A minibinder against an HU family DNA-binding protein from Nitrospirota

The starting design is a 92-residue minibinder that lays its second and fourth helices across the strands and neighbouring loops of its target, an HU family DNA-binding protein from Nitrospirota. Every structure and binding outcome here is computed, not measured.

Target: MTKAELIEKVAKNAGTTKTVAERALDTVIGTIKDTILTGGTISFYGLGTFTAVDRKARNSRNPRTGETIEVPAKKAPKFIPSKVWREQLNA

Starting design: MSKAEWERIKRKAKEGMIKLVREGYSDEDIQVYSIEIGQDVVEDAETVEQLEDFLEFVKDFKKEIAPYNEFTAKALGKTMEIIRQRIAELLQ

Modelled complex:
């Protein structure tokens, strides 16, 4: 399914225009991304949770020189599916 | 759900986190488990009172582990955030 096909489906089922449906979908996507960027979490009951996970700074070794290098703290976006939904997938 | 079954759910969540920390699981795994606890609890709970009870339980566990593992204590904040969001949804 493409994004355009999803917009058409939303417009039809909500009884609205593609323009309104696209704006709504872009707002949903943008809000999820902004929530993650600020370190927040958004959970959708029965679907899953969008969040960022933190990885603390650590030392690593440069394999070419043997020199210790510091790997900085990083964040990664993550989607964690709900238990109920995972169980439905394998039912 | 009986009170005994609910107390077992709380104990299993705490023991599971302690096991991950003891066995040296990654920072990412600990954070994912914290999210899974929150998701499972909001799906298992039958009442807002159960959610409020679990929230206080996690708050106490967070305080208990903070001197020993600050990262895990911070990760449990995600559990609390999910539970608080669900309580707000049910009370609106």
């Amino acid at each position: 399914m493409t994004k355009a096909e999803l917009i058409e489906k939303v417009a039809k089922n909500a009884g609205t225009t593609k323009t309104v449906a696209e704006r709504a979908l872009d707002t949903v996507i943008g809000t999820i991304k902004d929530t993650i960027l600020t370190g927040g979490t958004i959970s959708f009951y029965g679907l899953g949770t969008f969040t960022a996970v933190d990885r603390k700074a650590r030392n690593s070794r440069n394999p070419r020189t043997g020199e210790t290098i510091e790997v900085p703290a990083k964040k990664a976006p993550k989607f964690i599916p709900s238990k109920v939904w995972r169980e439905q997938l394998n039912a | 759900m009986s009170k005994a079954e609910w107390e077992r759910i709380k104990r299993k969540a705490k023991e599971g986190m302690i096991k991950l920390v003891r066995e040296g699981y990654s920072d990412e795994d600990i954070q994912v488990y914290s999210i899974e606890i929150g998701q499972d609890v909001v799906e298992d709970a039958e009442t807002v009172e159960q959610l409020e009870d679990f929230l206080e339980f996690v708050k106490d566990f967070k305080k208990e582990i903070a001197p020993y593992n600050e990262f895990t204590a911070k990760a449990l904040g995600k559990t609390m955030e999910i539970i608080r969001q669900r309580i707000a949804e049910l009370l609106q």

On the binder's helix 2, Asp27, Glu28 and Gln31 meet the target between Val53 and Lys56, Val32 and Ile35 cover target Ile80, Gln39 reaches target Thr49, and Glu43 lies against target Tyr45. Helix 4 runs alongside, touching target Thr41, Ser43, Tyr45 and Thr51. Residues belong to the binder unless marked as the target's.

1. The first candidate carries Q31F and K78N. Gln31 hydrogen-bonds to the backbone of target Asp54, and Lys78 to target Thr51 and Ala52. This binder is predicted to stick worse than the start, which remains the working design. Phe31 rests on target Thr51 and Val53, while Asn78 makes no lasting contact. Added packing probably cannot repay the lost hydrogen bonds.

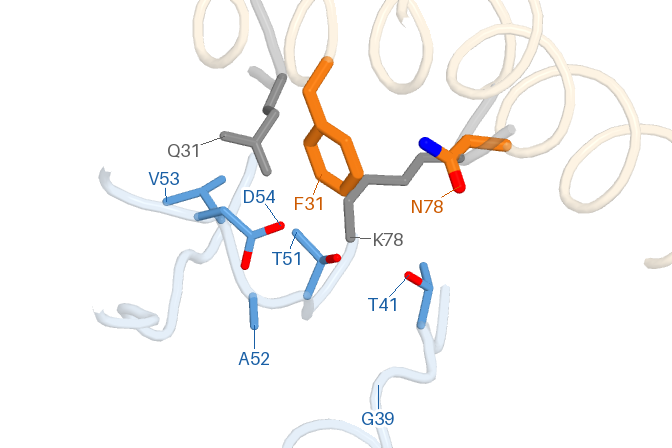
Q31F and K78N, with old side chains gray, new ones orange, and target residues including Thr51, Val53 and Asp54 blue. The close-ups each come from a single predicted structure, whose polar contacts are dashed; the description keeps to bonds found in a majority of the models.

2. F71H and E81A replace a ring that grazes target Asp54 and a glutamate bonded to the backbone of target Thr41. The candidate is modelled to perform on par with the working design and is not kept. Neither new residue holds a contact, so the old contacts appear dispensable.

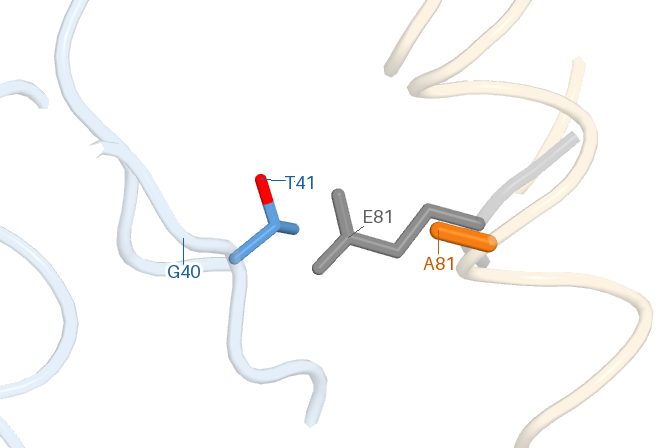
E81A beside target Gly40 and Thr41.

3. E28D shortens the acid paired with target Lys78, and Q31M removes the amide bonded to target Asp54. The computed call is far worse. No reliable placement emerges, so I can only infer that reach at 28, hydrogen bonding at 31, or both matter.

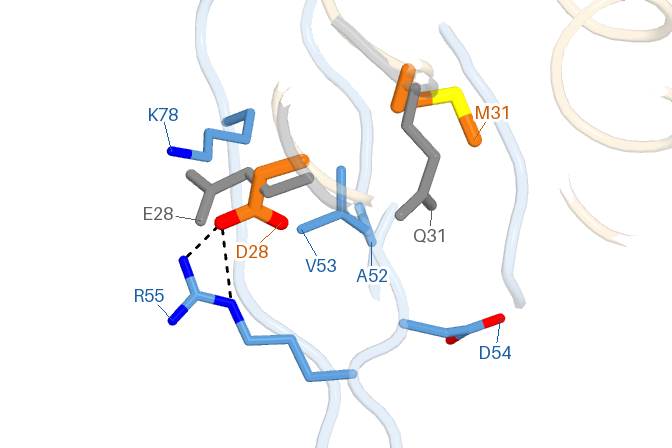
E28D and Q31M near target Val53, Asp54 and Lys78.

4. Q31I and Q39F replace glutamines that bond to the target backbone, the first at Asp54 and the second at Thr49 and Pro81. Predicted binding falls far short of the working design's. The complex is uncertain, plausibly because neither hydrophobic side chain can satisfy those backbone groups.

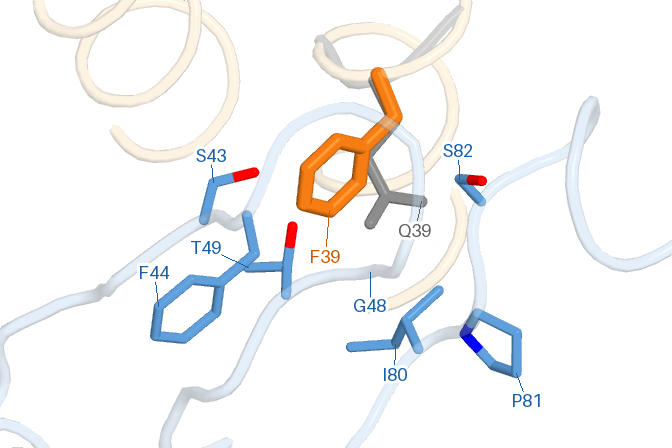
Q39F laid onto the earlier design's pose, near target Thr49, Ile80 and Pro81.

5. D27T and D40E alter an aspartate salt-bridged to target Lys56 and another resting on target Lys83. Predicted binding stays put, and so does the working design. Thr27 still touches target Lys56 and bonds to the backbone of target Asp54, perhaps offsetting the lost bridge. Glu40 keeps its predecessor's contact.

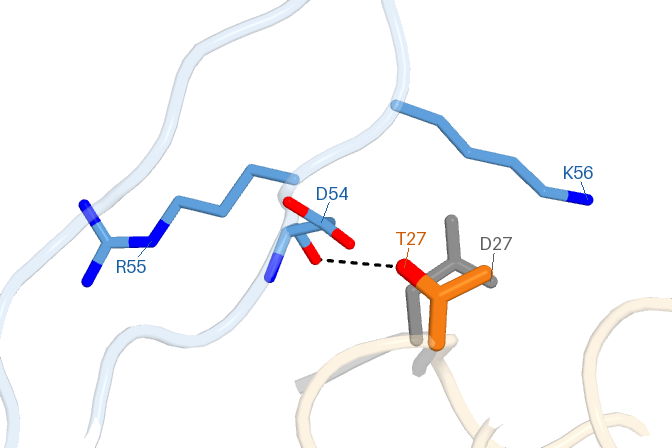
D27T beside target Asp54, Arg55 and Lys56.

6. V32F enlarges a residue seated on target Lys78 and Ile80, while E36D shortens one that brushes target Ile80 and Arg86. The candidate is expected to associate far less readily than the working design. Both positions keep their neighbours, Ile82 gains target Thr49, and Asp27 loses its salt bridge. These contacts hardly explain so large a drop, though the ring may crowd the interface.

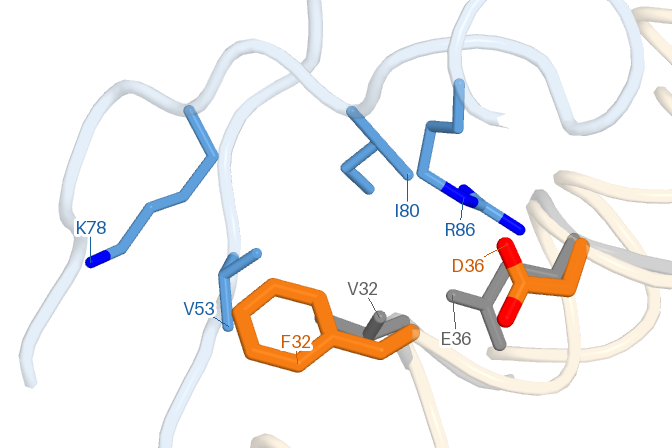
V32F and E36D near target Lys78, Ile80 and Arg86.

7. D27G and E81K remove the acids that engage target Lys56 and Thr41, respectively. This binder is predicted to hold on less well than the working design. Gly27 only skims target Asp54, Lys81 finds no stable partner, and Ile82 leaves target Ser43. Both positions tolerated earlier substitutions, so I suspect glycine's flexibility or lysine's positive charge.

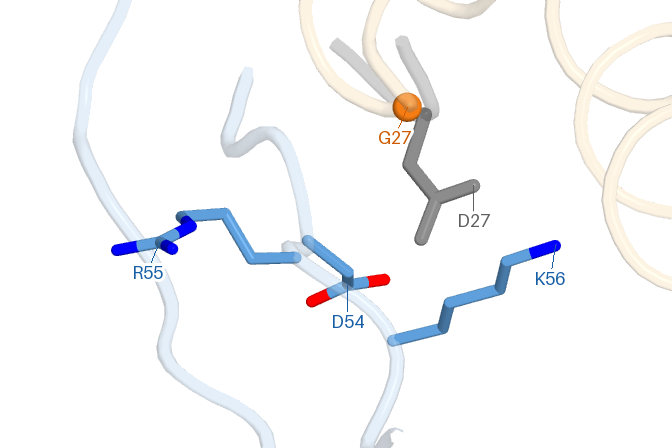
D27G beside target Asp54, Arg55 and Lys56.

8. Q39R replaces the amide bonded to target Thr49 and Pro81, and E89D shortens an acid at the fringe of target Ser43. The candidate performs better in the prediction and becomes the working design. Arg39 bonds to target Thr49 and the backbone of target Ile80 and Pro81, though it approaches the like-charged target Arg86. Asp89 sits free, and Asp27 loses its bridge. Glu36 now salt-bridges to target Arg86, which may offset the repulsion, but neither substitution can be credited alone.

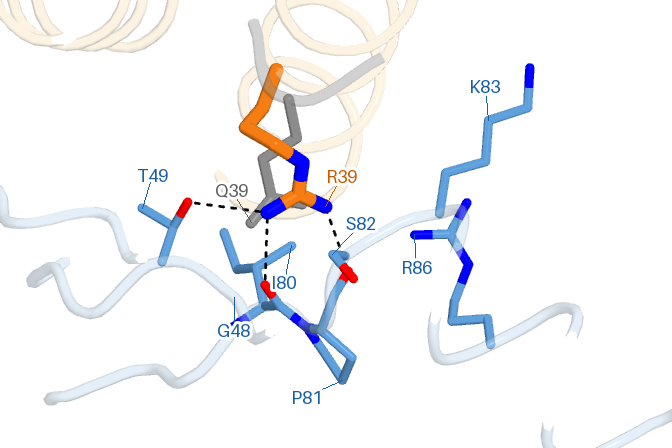
Q39R among target Thr49, Ile80, Pro81 and Arg86.

9. R39L removes that arginine's hydrogen bonds, and E43L replaces a glutamate that lies on target Tyr45 and bonds to the backbone of target Lys83. The modelled verdict is far worse. There is no dependable pose, probably because leucines leave this polar stretch of backbone unsatisfied.

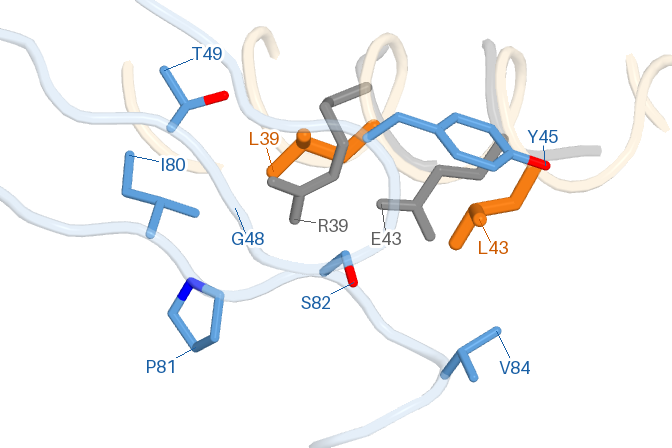
R39L and E43L near target Tyr45, Thr49, Pro81 and Ser82.

10. R39K changes the arginine bonded to target Thr49, Ile80 and Pro81, while D40S removes an acid now paired with target Arg86. In computed binding, the candidate greatly underperforms the working design, and its placement is unresolved. Lysine may lack the branched geometry of arginine and glutamine, and serine cannot balance the nearby positive charge.

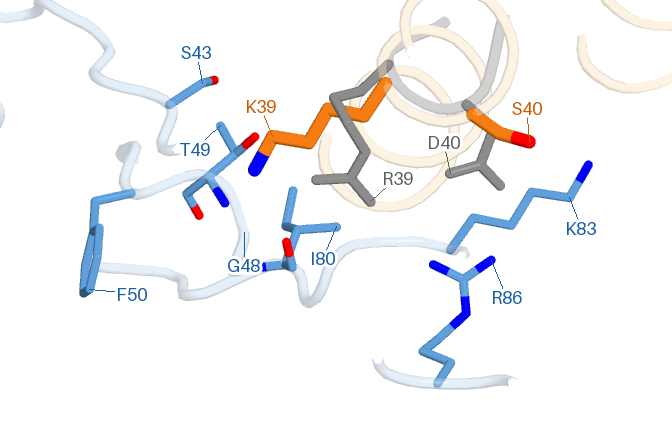
R39K and D40S laid onto the earlier design's pose, near target Thr49, Lys83 and Arg86.

11. E43R and E81R reverse the charges of glutamates bonded to the target backbone at Lys83 and Thr41, respectively. Predicted binding drops sharply, leaving no trustworthy complex. I suspect position 43, since an acid suits the exposed backbone amides where the target helix begins.

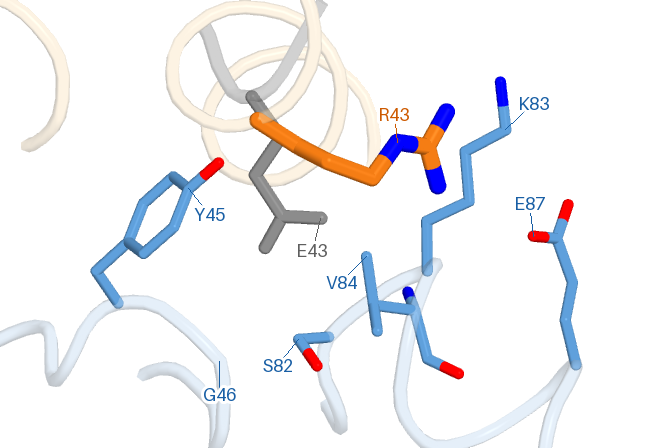
E43R laid onto the earlier design's pose, near target Tyr45, Lys83 and Val84.

12. Q31N shortens the amide reaching target Asp54, and E70Y removes a salt bridge to target Lys56. The candidate is expected to associate much less readily than the working design. With no firm pose, asparagine's shorter reach and the lost charge both remain plausible causes.

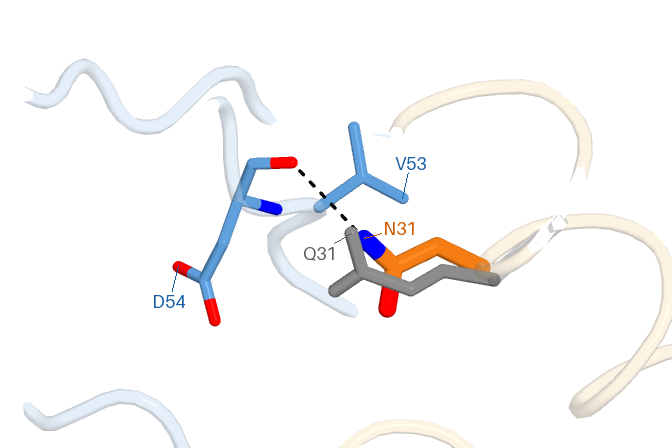
Q31N beside target Val53 and Asp54.

13. D27Y replaces an aspartate now only glancing off target Asp54 and Lys56, and R86F replaces the binder arginine lying on target Tyr45. This binder is predicted to stick far worse than the working design and cannot be placed reliably. Tyrosine may be too bulky at 27, or the target's ring may prefer a guanidinium neighbour.

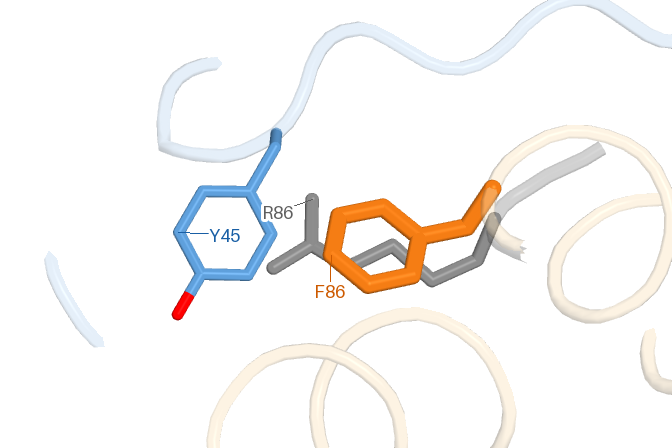
R86F laid onto the earlier design's pose, beside target Tyr45.

14. V32A trims the valine on target Lys78 and Ile80, and R86K changes the arginine on target Tyr45. The candidate is modelled to perform far below the working design, without a settled pose. Alanine may leave a gap, and lysine keeps arginine's charge but lacks its flat face.

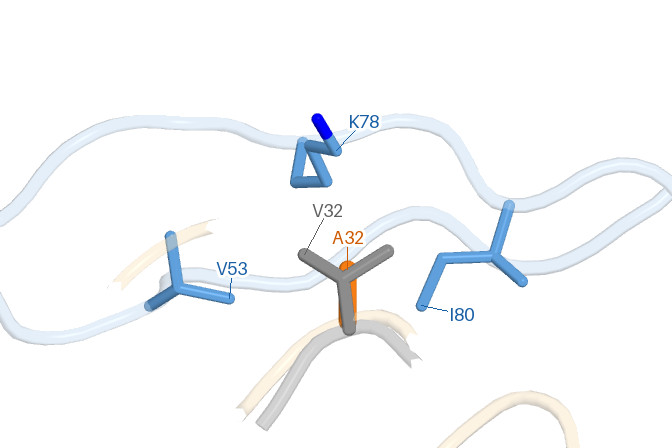
V32A near target Val53, Lys78 and Ile80.

15. E81I and R86H replace helix 4 partners of target Thr41 and Tyr45, respectively. The computed call is far worse, and the docking is uncertain. Alanine was tolerated at 81, whereas every candidate lacking the binder's Arg86 has fallen sharply, which points toward that arginine without isolating it.

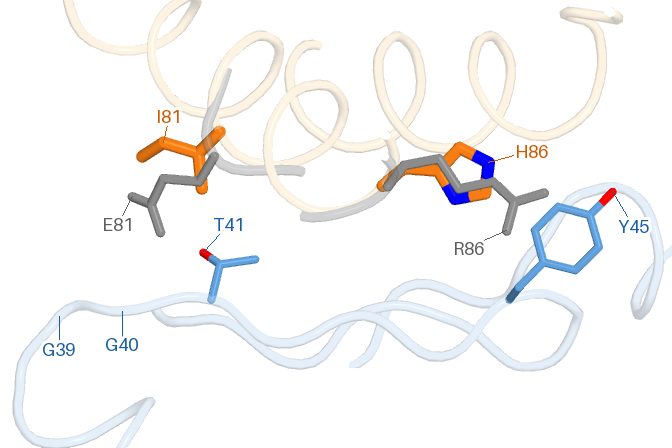
E81I and R86H near target Thr41 and Tyr45.

16. R39Q restores glutamine where arginine bonds to target Thr49, Ile80 and Pro81, and T79I changes a threonine with no lasting target contact. In predicted binding, the candidate outperforms the working design and takes its place. Gln39 keeps those partners without a positive charge near target Arg86. Ile79 stays off the target, but Ile82 moves from target Thr41 onto target Ser43 and Thr49. Relieved repulsion, a better-seated helix 4, or both could be responsible.

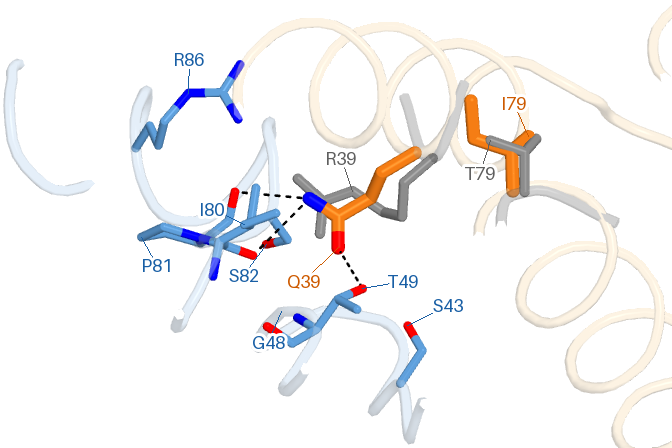
R39Q and T79I with target Ser43, Thr49, Ile80 and Arg86.

17. I37L and D89E change residues that have no persistent target contact. Predicted binding holds level, and neither substitution is kept. Leu37 stays clear and Glu89 merely brushes target Tyr45, suggesting that conservative changes matter little here.

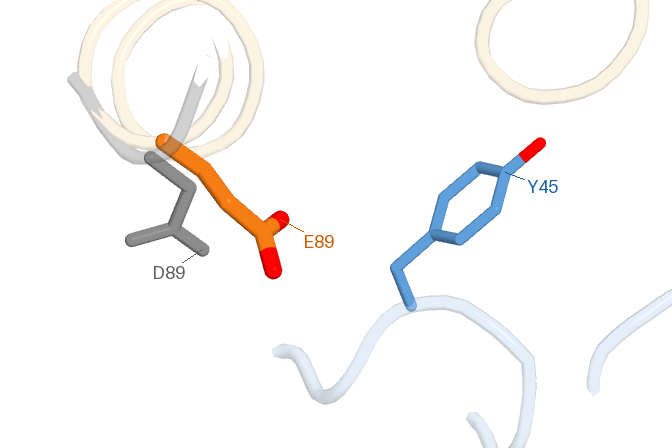
D89E beside target Tyr45.

18. Q31N shortens the glutamine bonded to target Asp54, and Q85H replaces the one bonded to the backbone of target Thr41 and Ser43. The candidate is expected to associate far less readily than the working design. Asn31 touches target Val53 but loses the hydrogen bond, and His85 only grazes target Thr41. Glutamine's reach to the backbone probably matters at one or both sites.

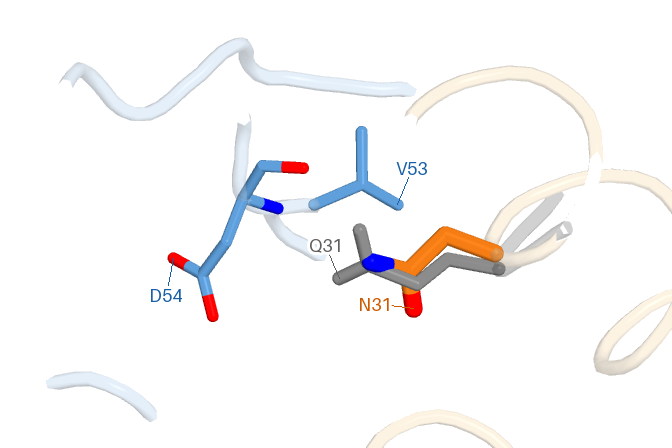
Q31N with target Val53 and Asp54.

The best design overall is candidate 16, which has a confidently modelled interface and is predicted to bind far better than the start. It differs from the start only by T79I and E89D, neither in steady contact with the target. Restoring Glu89 alongside I37L changes little, so an indirect effect of Ile79 is the likelier explanation, although it was never tried alone.

Final design: MSKAEWERIKRKAKEGMIKLVREGYSDEDIQVYSIEIGQDVVEDAETVEQLEDFLEFVKDFKKEIAPYNEFTAKALGKIMEIIRQRIADLLQ

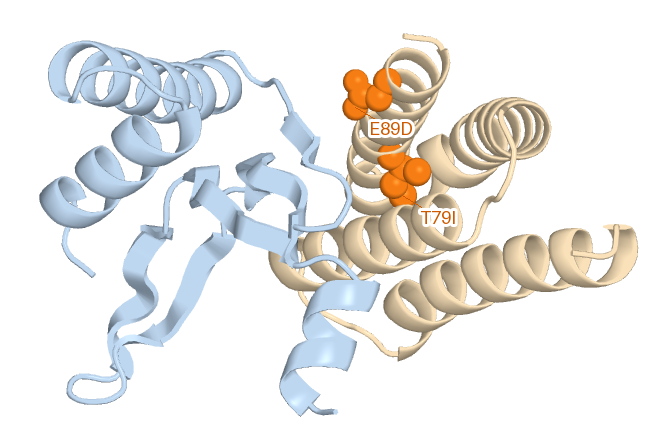
The final complex, with the target pale blue, the binder pale orange, and the T79I and E89D side chains as orange spheres.

For this target, the predictions favor long polar side chains that reach exposed backbone: Gln31 to target Asp54, Gln39 to target Thr49, Ile80 and Pro81, and Gln85 to target Thr41 and Ser43. Arginine also serves at 39. They favor acids at 36, 40 and 43, facing the target helix that bears Lys83 and Arg86, and the binder's own Arg86 against target Tyr45. Medium-sized aliphatic residues at 32, 35 and 82 cover the strands, with isoleucine off the interface at 79, while 27, 81 and 89 allow some variation. Because substitutions came in pairs, these individual preferences are inferences. On that footing, the predictions argue against shortening the backbone-binding residues at 31 and 85, making 31, 39 or 43 hydrophobic, reversing the charge at 43, resizing Val32, or replacing the binder's Arg86.